The target is the RNA polymerase ECF-type sigma factor from Bacteroides pyogenes.

Target sequence: MENEIELIKGCRAGSDSARKQLYTLYSQRMLAVCFRYTGDMDAAHDVLHDAFIKIFTNFSFRGDSSLTTWITRVMVTQSIDYLRREKKMSRLVVHEEQLPEVPDLPDMRERRSPKSN

Starting antibody Fv, with VH and VL each numbered sequentially: VH: QVQLQQPGAELVKPGASVKLSCKASGYTFTNYFMHWVKQRPGRGLEWIGRILPIIDYTKYNEKFKSKATLTVDKPSSTAYMQLSSLTSEDSAVYYCARPDHDSGGGLYYWGQGTTLTVSS VL: QAVVTQESALTTSPGETVTLTCRSSTGAVTDFNFANWVQEKPDHLFTGLIGGTTNRFPGVPARFSGSLIGDKAALTITGAQTEDEAIYFCALFTNALTVFGGGTKLTVL

Modelled complex:
């Protein structure tokens, strides 16, 4: 509880020490959240990593919920974005048999820019 | 209070198709997987698949890929499972169930089940 | 495809401690299998008990606890009661699928 208040203040201030503490405190629990969606551990680590980059780049926690609830929402949102890409990628794999031999398939990560709620 | 409402029974003829419904209330329907489970006497529970309504993402047990189709109607917060080419092996109780994110995603909320009878 | 194995039946008495187990054919059960325990009472009444190996769902009596014991997931009922007579299913998350065990019929005499 005291650690949470100081942790939030540090993350708002962009402190590298606070960011490391936040990651250490939450990463294992949030890896499990991501993995429940991805079903693949490498993908879960990628989603987790990308989600924490977003958290650190724009620490927008306002205190309307617990810190845990907020971080979980970020993880779920990023995991849903992964599933959206996976669904689209599966369709591209089916169509690739029909494509000309040379066209570069676009990096699907570049297409997941739509905002979340 | 999360609730999953299913019709109690359906009676259908062999060879037909049926669309079983699961009306959800008490939570944000689009944000949670909806799972479907089959139960026959002496055979325990069989997981059919899951659907994530916000993106229509589905995952199926291979055994059921040619039998079951999962869909949703977001405005009515209703999940559907269509079963095709019905045989007596499809006679069972079918449940919808929703996981709880905060408890590691285990199936917590269950519908009452629909008893499907496939009979001539 | 993975096979999840449970005891077919167990008998206990009121006040006793009983442990049900859940084994996977693919290897040791870990926290990333998110062991889920579900109770079936007469007339197809299903209620979730435990998710994520250890996490008791809201309203579930404290006598129910989940754990990993050796290579298996376990459901322990500390001080069994007559209303605990039911069928208990475990489910494991494996290869992005949910796989149910065969269920354990618990008799409380």

All structures and binding outcomes here are computational predictions, and none has been measured.

## Trial 1: VH 33 and VL 93

After VH Phe33→Tyr + VL Phe93→Lys, the binder shows a large loss in predicted affinity relative to the parent, meaning the best design so far. In the parent, VH Phe33 rests against target Tyr37 and Leu83, and VL Phe93 against target Phe35, Arg36 and Gly39. The variant cannot be placed reliably, so its contacts are unknown. Lysine may be repelled by target Arg36, but neither substitution is tested alone.

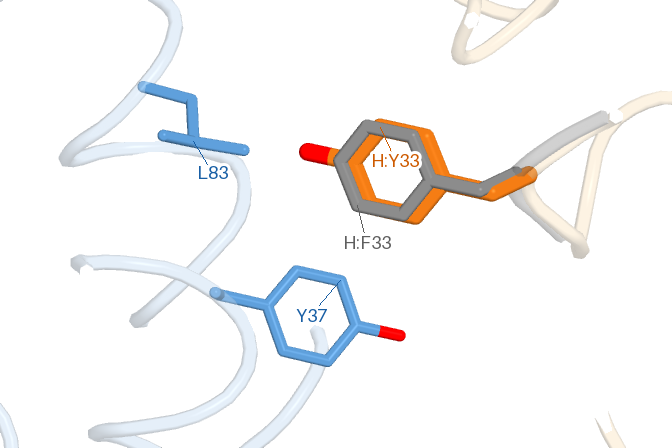
VH Phe33→Tyr near target Tyr37 and Leu83, with the variant overlaid on the parent's pose, the old side chain gray, the new one orange and target residues blue. Only one of the repeated predictions is pictured each time, with dashes for its possible hydrogen bonds; some don't hold up in repeat predictions, and the text doesn't count them.

## Trial 2: VH 33 and 57

After VH Phe33→Tyr + VH Tyr57→Ser, the computed affinity is lower. VH Tyr33 adds a hydrogen bond to the backbone of target Tyr37 but leaves Leu83. VH Tyr57 covers target Leu83 and hydrogen-bonds to Glu86, whereas the short serine holds neither. The binder shifts, and the new bond apparently cannot repay these losses.

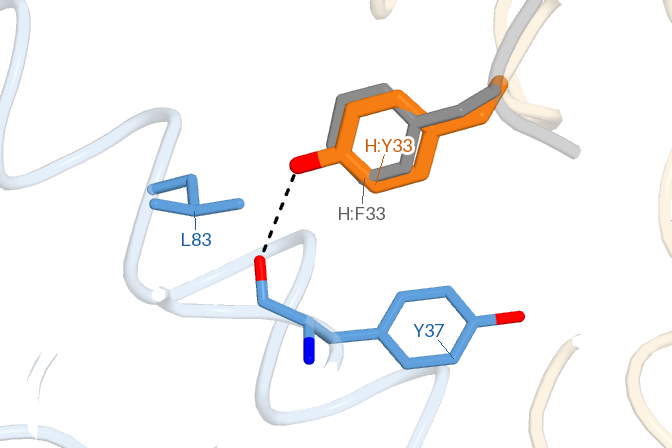
VH Phe33→Tyr beside target Tyr37 and Leu83.

## Trial 3: VH 57 and 105

The variant VH Tyr57→Met + VH Gly105→Ser gives a large predicted affinity loss. Methionine still touches target Leu83 but has no donor for Glu86. VH Ser105 gains packing and a backbone hydrogen bond with target Arg36, which glycine only grazes. However, the binder shifts and VH Leu52 and Ile55 leave target Ile80, suggesting that the cost to CDR-H2 outweighs this gain.

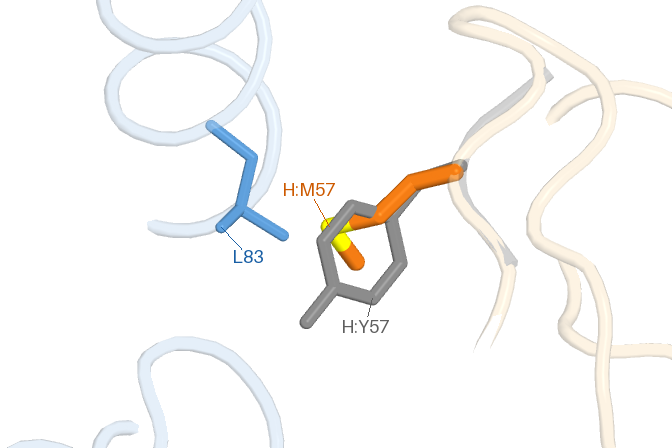
VH Tyr57→Met beside target Leu83, with the parent overlaid on the new pose.

## Trial 4: VH 106 and VL 96

The VH Gly106→Ser + VL Ala96→Phe variant is predicted to bind much more weakly than the parent. VH position 106 only brushes target Arg36 with either residue. VL Phe96 lies against target Phe35 and Gly39, where alanine scarcely reaches Gly39. The binder adopts a different pose, perhaps because the original has no room for the ring.

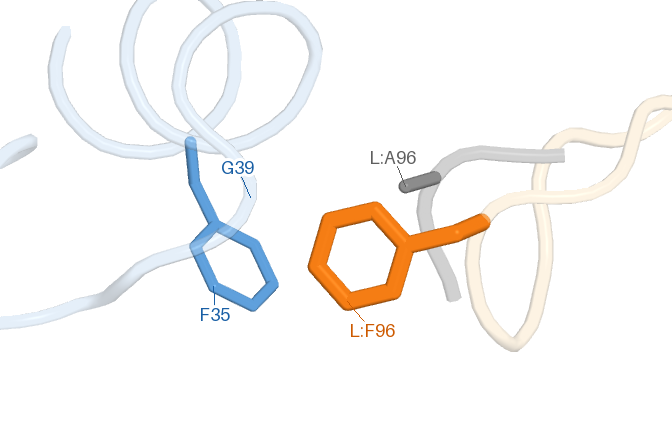
VL Ala96→Phe near target Phe35 and Gly39, with the parent overlaid on the new pose.

## Trial 5: VL 93 and 96

After VL Phe93→Met + VL Ala96→Ser, the binder shows a loss in modelled affinity. Methionine retains target Phe35 and Arg36 but gives up Gly39, whose backbone now hydrogen-bonds to VL Ser96, and the pose shifts. A rigid ring may fill this site better than a flexible chain with a polar neighbour.

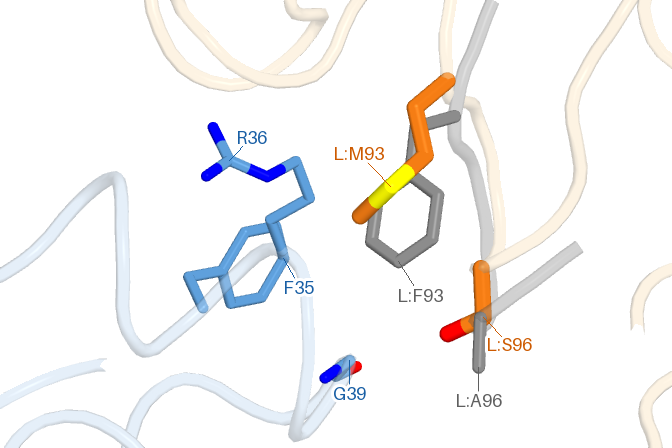
VL Phe93→Met + VL Ala96→Ser with target Phe35, Arg36 and Gly39.

## Trial 6: VH 102 and VL 32

After VH Asp102→Leu + VL Phe32→Trp, the predicted affinity is higher. The aspartate has no stable partner, while leucine reaches target Thr72. Tryptophan covers the same hydrophobic patch as phenylalanine (target Leu31, Ala32, Phe35 and Met41) with a broader ring. Target Tyr37 also gains a backbone hydrogen bond with VH Asn31 and packing from VH Leu52. Burying more nonpolar surface is a plausible reason, though the credit cannot be divided. Both substitutions are carried forward.

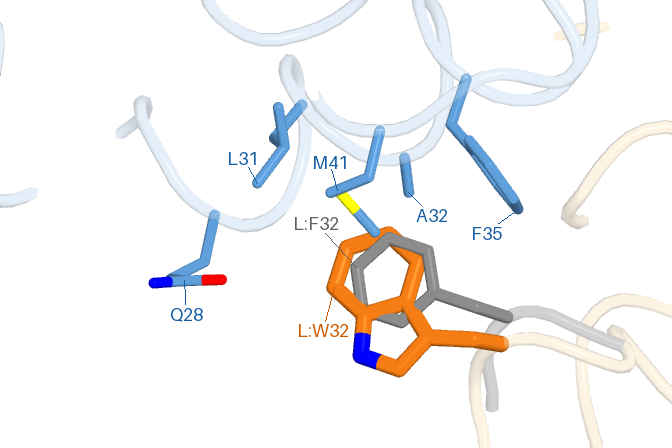
VL Phe32→Trp among target Gln28, Leu31, Ala32, Phe35 and Met41.

## Trial 7: VH 57

The variant VH Tyr57→Trp gives a predicted affinity gain, attributable to this single substitution. Both residues lie against target Leu83 and hydrogen-bond to Glu86, so the contacts alone do not explain it. The indole may cover the leucine more fully while its NH takes over from the hydroxyl as donor. This variant becomes the parent.

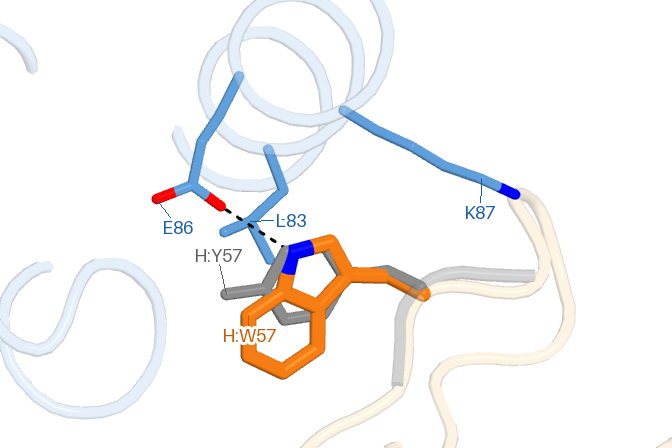
VH Tyr57→Trp with target Leu83, Glu86 and Lys87.

## Trial 8: VH 50 and 104

The VH Arg50→Leu + VH Gly104→Arg variant is expected to bind more weakly than the parent. Leucine loses the marginal contact of VH Arg50 with target Arg36. VH Gly104 bonds to that same residue through its backbone, while VH Arg104 leans on it and bonds to the target's backbone. The binder shifts, gaining some contacts and losing others, including VH Ile54 against target Ile80. This mixed exchange offers no clear cause.

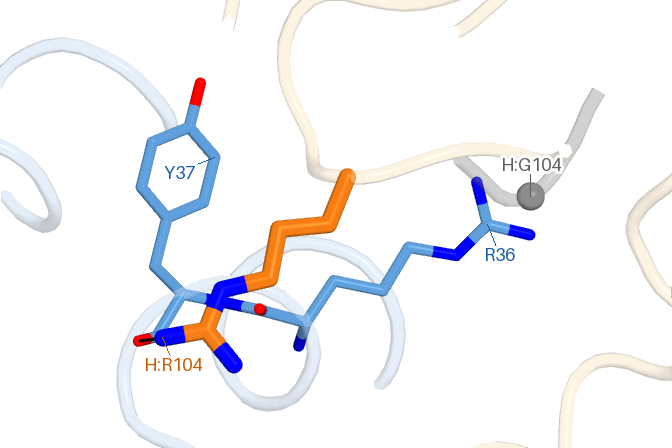
VH Gly104→Arg near target Arg36 and Tyr37, with the parent overlaid on the new pose.

## Trial 9: VH 52 and 56

After VH Leu52→Val + VH Asp56→Ser, the binder shows a large loss in computed affinity. The shorter valine leaves target Tyr37 and only skims Leu83, and serine lacks the aspartate's backbone hydrogen bond to target Lys87. VH Ile55 also leaves target Ile80, while VH Trp57 settles against target Lys87 and loses its bond to Glu86. Modest substitutions seem able to disturb their neighbours across CDR-H2.

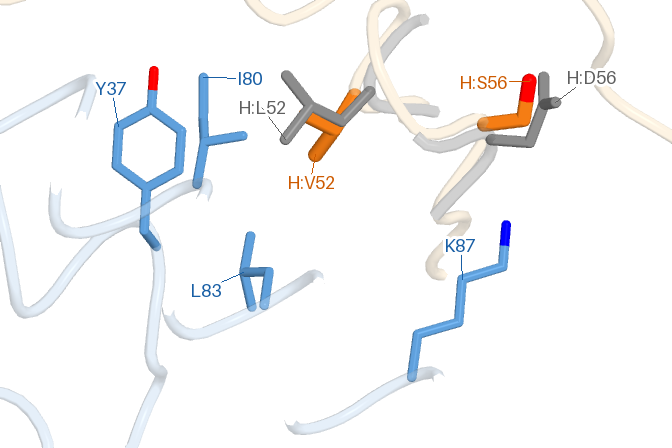
VH Leu52→Val + VH Asp56→Ser with target Tyr37, Ile80, Leu83 and Lys87.

## Trial 10: VH 56 and 104

After VH Asp56→His + VH Gly104→Tyr, the predicted affinity is much lower. Histidine preserves the backbone hydrogen bond to target Lys87, but tyrosine loses the one glycine makes to target Arg36. In the shifted pose VH Ser103 meets target Val33, while VH Asn31 and His101 lose their bonds to target Tyr37 and VH Leu52 parts from it. The bulky ring may distort a CDR-H3 shape that glycine permits.

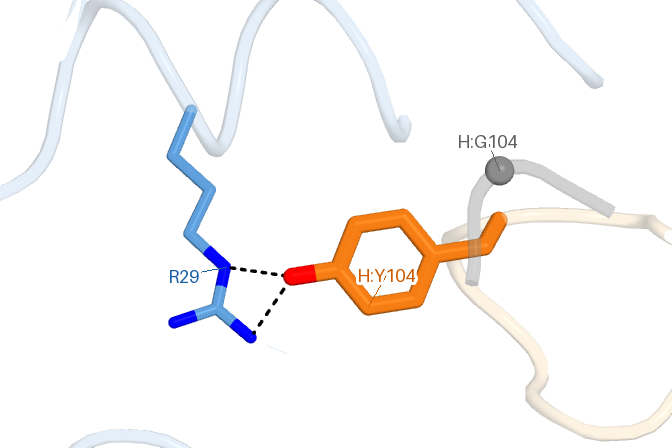
VH Gly104→Tyr near target Arg29, with the parent overlaid on the new pose.

## Trial 11: VH 55 and 56

The variant VH Ile55→Tyr + VH Asp56→Ser gives a large predicted affinity loss. Isoleucine nestles among target Ile80, Leu83 and Arg84, whereas tyrosine gives up Leu83 and adds a hydrogen bond to Arg84. Both positions lose their backbone bonds to target Lys87, the binder shifts, and VH Trp57 no longer bonds to target Glu86. As in trial 9, which shares VH Ser56, disruption of this polar network is a likely cost.

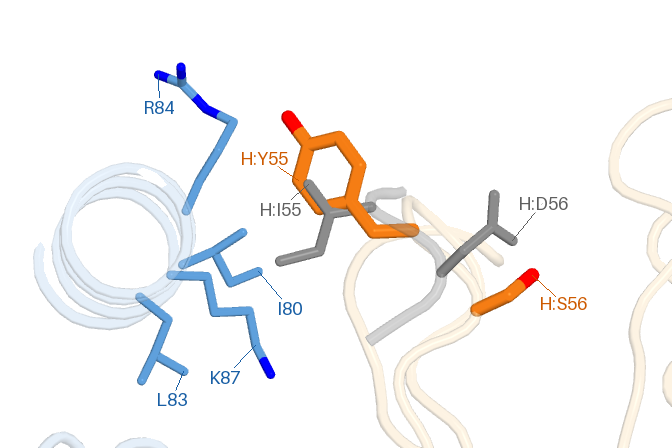
VH Ile55→Tyr + VH Asp56→Ser with target Ile80, Leu83, Arg84 and Lys87.

## Trial 12: VH 101 and 103

The VH His101→Ser + VH Ser103→Thr variant is predicted to bind more tightly than the parent. Histidine hydrogen-bonds to target Tyr37 and touches Val76, and its replacement has no lasting contact. However, threonine, with its extra methyl group, reaches target Val33 from a previously idle position, and the backbone of VH Leu102 now bonds to target Tyr37. VH Asn31, Leu52 and Ile54 lose contacts too, so the gain is only partly explained; CDR-H3 may sit more comfortably. Both substitutions join the parent.

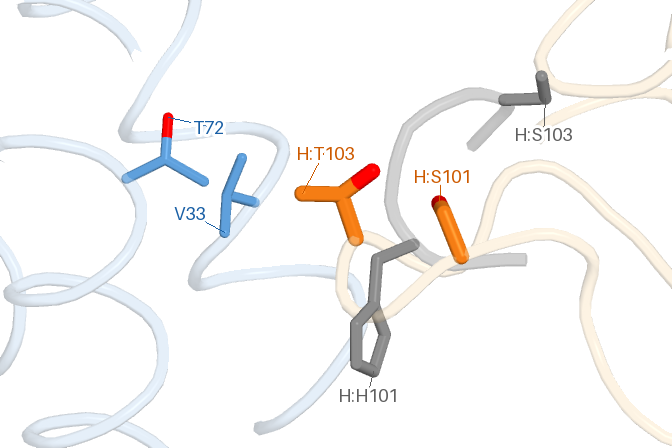
VH His101→Ser + VH Ser103→Thr near target Val33 and Thr72, with the previous parent overlaid on the new pose.

## Trial 13: VH 102 and VL 34

After VH Leu102→Phe + VL Phe34→Ile, the binder shows a loss in predicted affinity. VH Phe102 keeps the backbone bond to target Tyr37 and adds contact with Val76. VL Phe34 spans target Ala32, Phe35 and Arg36, but isoleucine misses Ala32, and VL Phe93 comes away from target Arg36. Thinner coverage of this helix may be responsible.

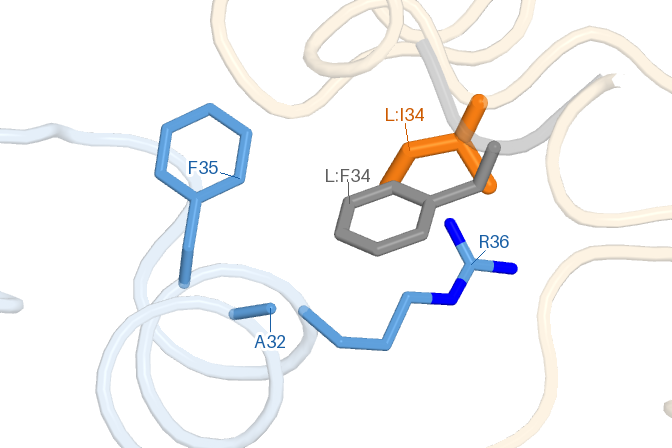
VL Phe34→Ile with target Ala32, Phe35 and Arg36.

## Trial 14: VH 55 and VL 34

After VH Ile55→Val + VL Phe34→Leu, the modelled affinity is lower. Valine keeps target Arg84 and the backbone bond to Lys87 but falls short of Ile80 and Leu83. Leucine retains only target Arg36. Both replacements are still hydrophobic, which suggests that size and shape matter as well.

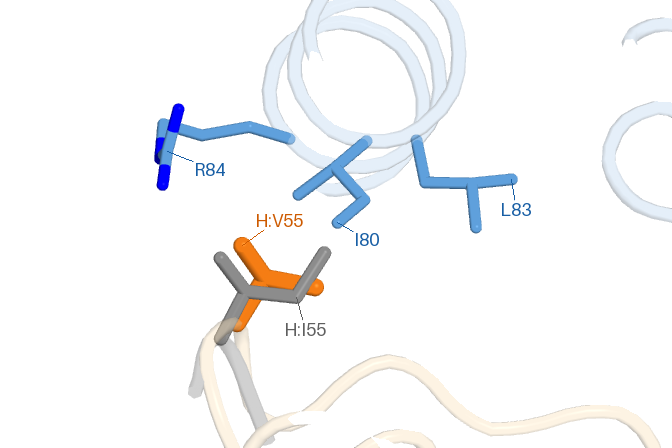
VH Ile55→Val with target Ile80, Leu83 and Arg84.

## Trial 15: VH 57 and 106

The variant VH Trp57→Ile + VH Gly106→Tyr gives a large predicted affinity loss. Isoleucine touches target Leu83 but cannot donate a side-chain hydrogen bond to Glu86. VH Tyr106 presses on target Arg36, which glycine hardly reaches, and VH Arg50 bonds to that residue's backbone. As in trial 3, added contact there apparently fails to replace an aromatic donor at VH 57, though the glycine substitution may carry its own cost.

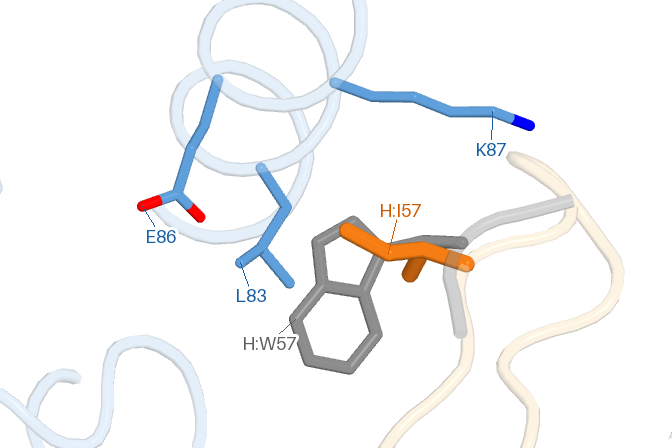
VH Trp57→Ile with target Leu83, Glu86 and Lys87.

## The resulting design

The best design is the variant from trial 12, predicted to bind far more tightly than the start. It carries VH Tyr57→Trp + VH His101→Ser + VH Asp102→Leu + VH Ser103→Thr + VL Phe32→Trp, and its interface is modelled with confidence.

Final sequence: VH: QVQLQQPGAELVKPGASVKLSCKASGYTFTNYFMHWVKQRPGRGLEWIGRILPIIDWTKYNEKFKSKATLTVDKPSSTAYMQLSSLTSEDSAVYYCARPDSLTGGGLYYWGQGTTLTVSS VL: QAVVTQESALTTSPGETVTLTCRSSTGAVTDWNFANWVQEKPDHLFTGLIGGTTNRFPGVPARFSGSLIGDKAALTITGAQTEDEAIYFCALFTNALTVFGGGTKLTVL

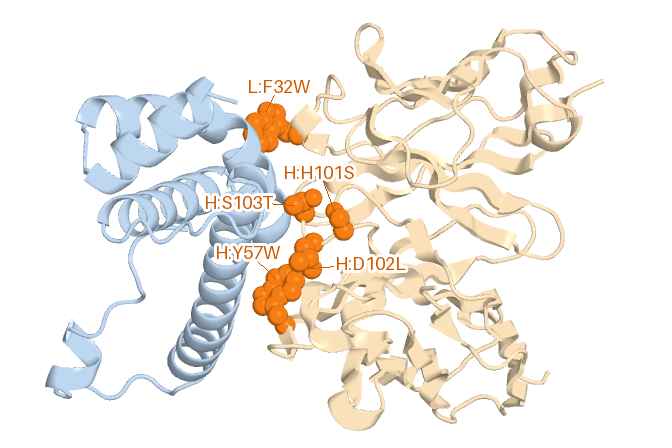
The whole final complex, with the target pale blue, the binder pale orange and side chains that differ from the start as orange spheres.

The predictions favor aromatic coverage of the target surface from Leu31 to Met41, supplied by VL Trp32, Phe34 and Phe93, with VH Phe33 against target Tyr37. Along the target helix from Ile80 to Lys87, they favor aliphatic side chains with the reach of VH Leu52 and Ile55, and backbone bonds from VH Ile55 and Asp56 to target Lys87. VH 57 does best with an aromatic donor for target Glu86, preferably tryptophan. In CDR-H3, they favor small VH Ser101 together with Leu102 and Thr103, which meet target Tyr37 through the backbone and target Val33 by packing, respectively.

They disfavor trimming the hydrophobic anchors, putting lysine at VL 93, and adding bulk at VL Ala96 or the VH glycines at 104 to 106, even when new contacts appear. Only VH Tyr57→Trp is tested alone, so the other preferences are inferred from pairs.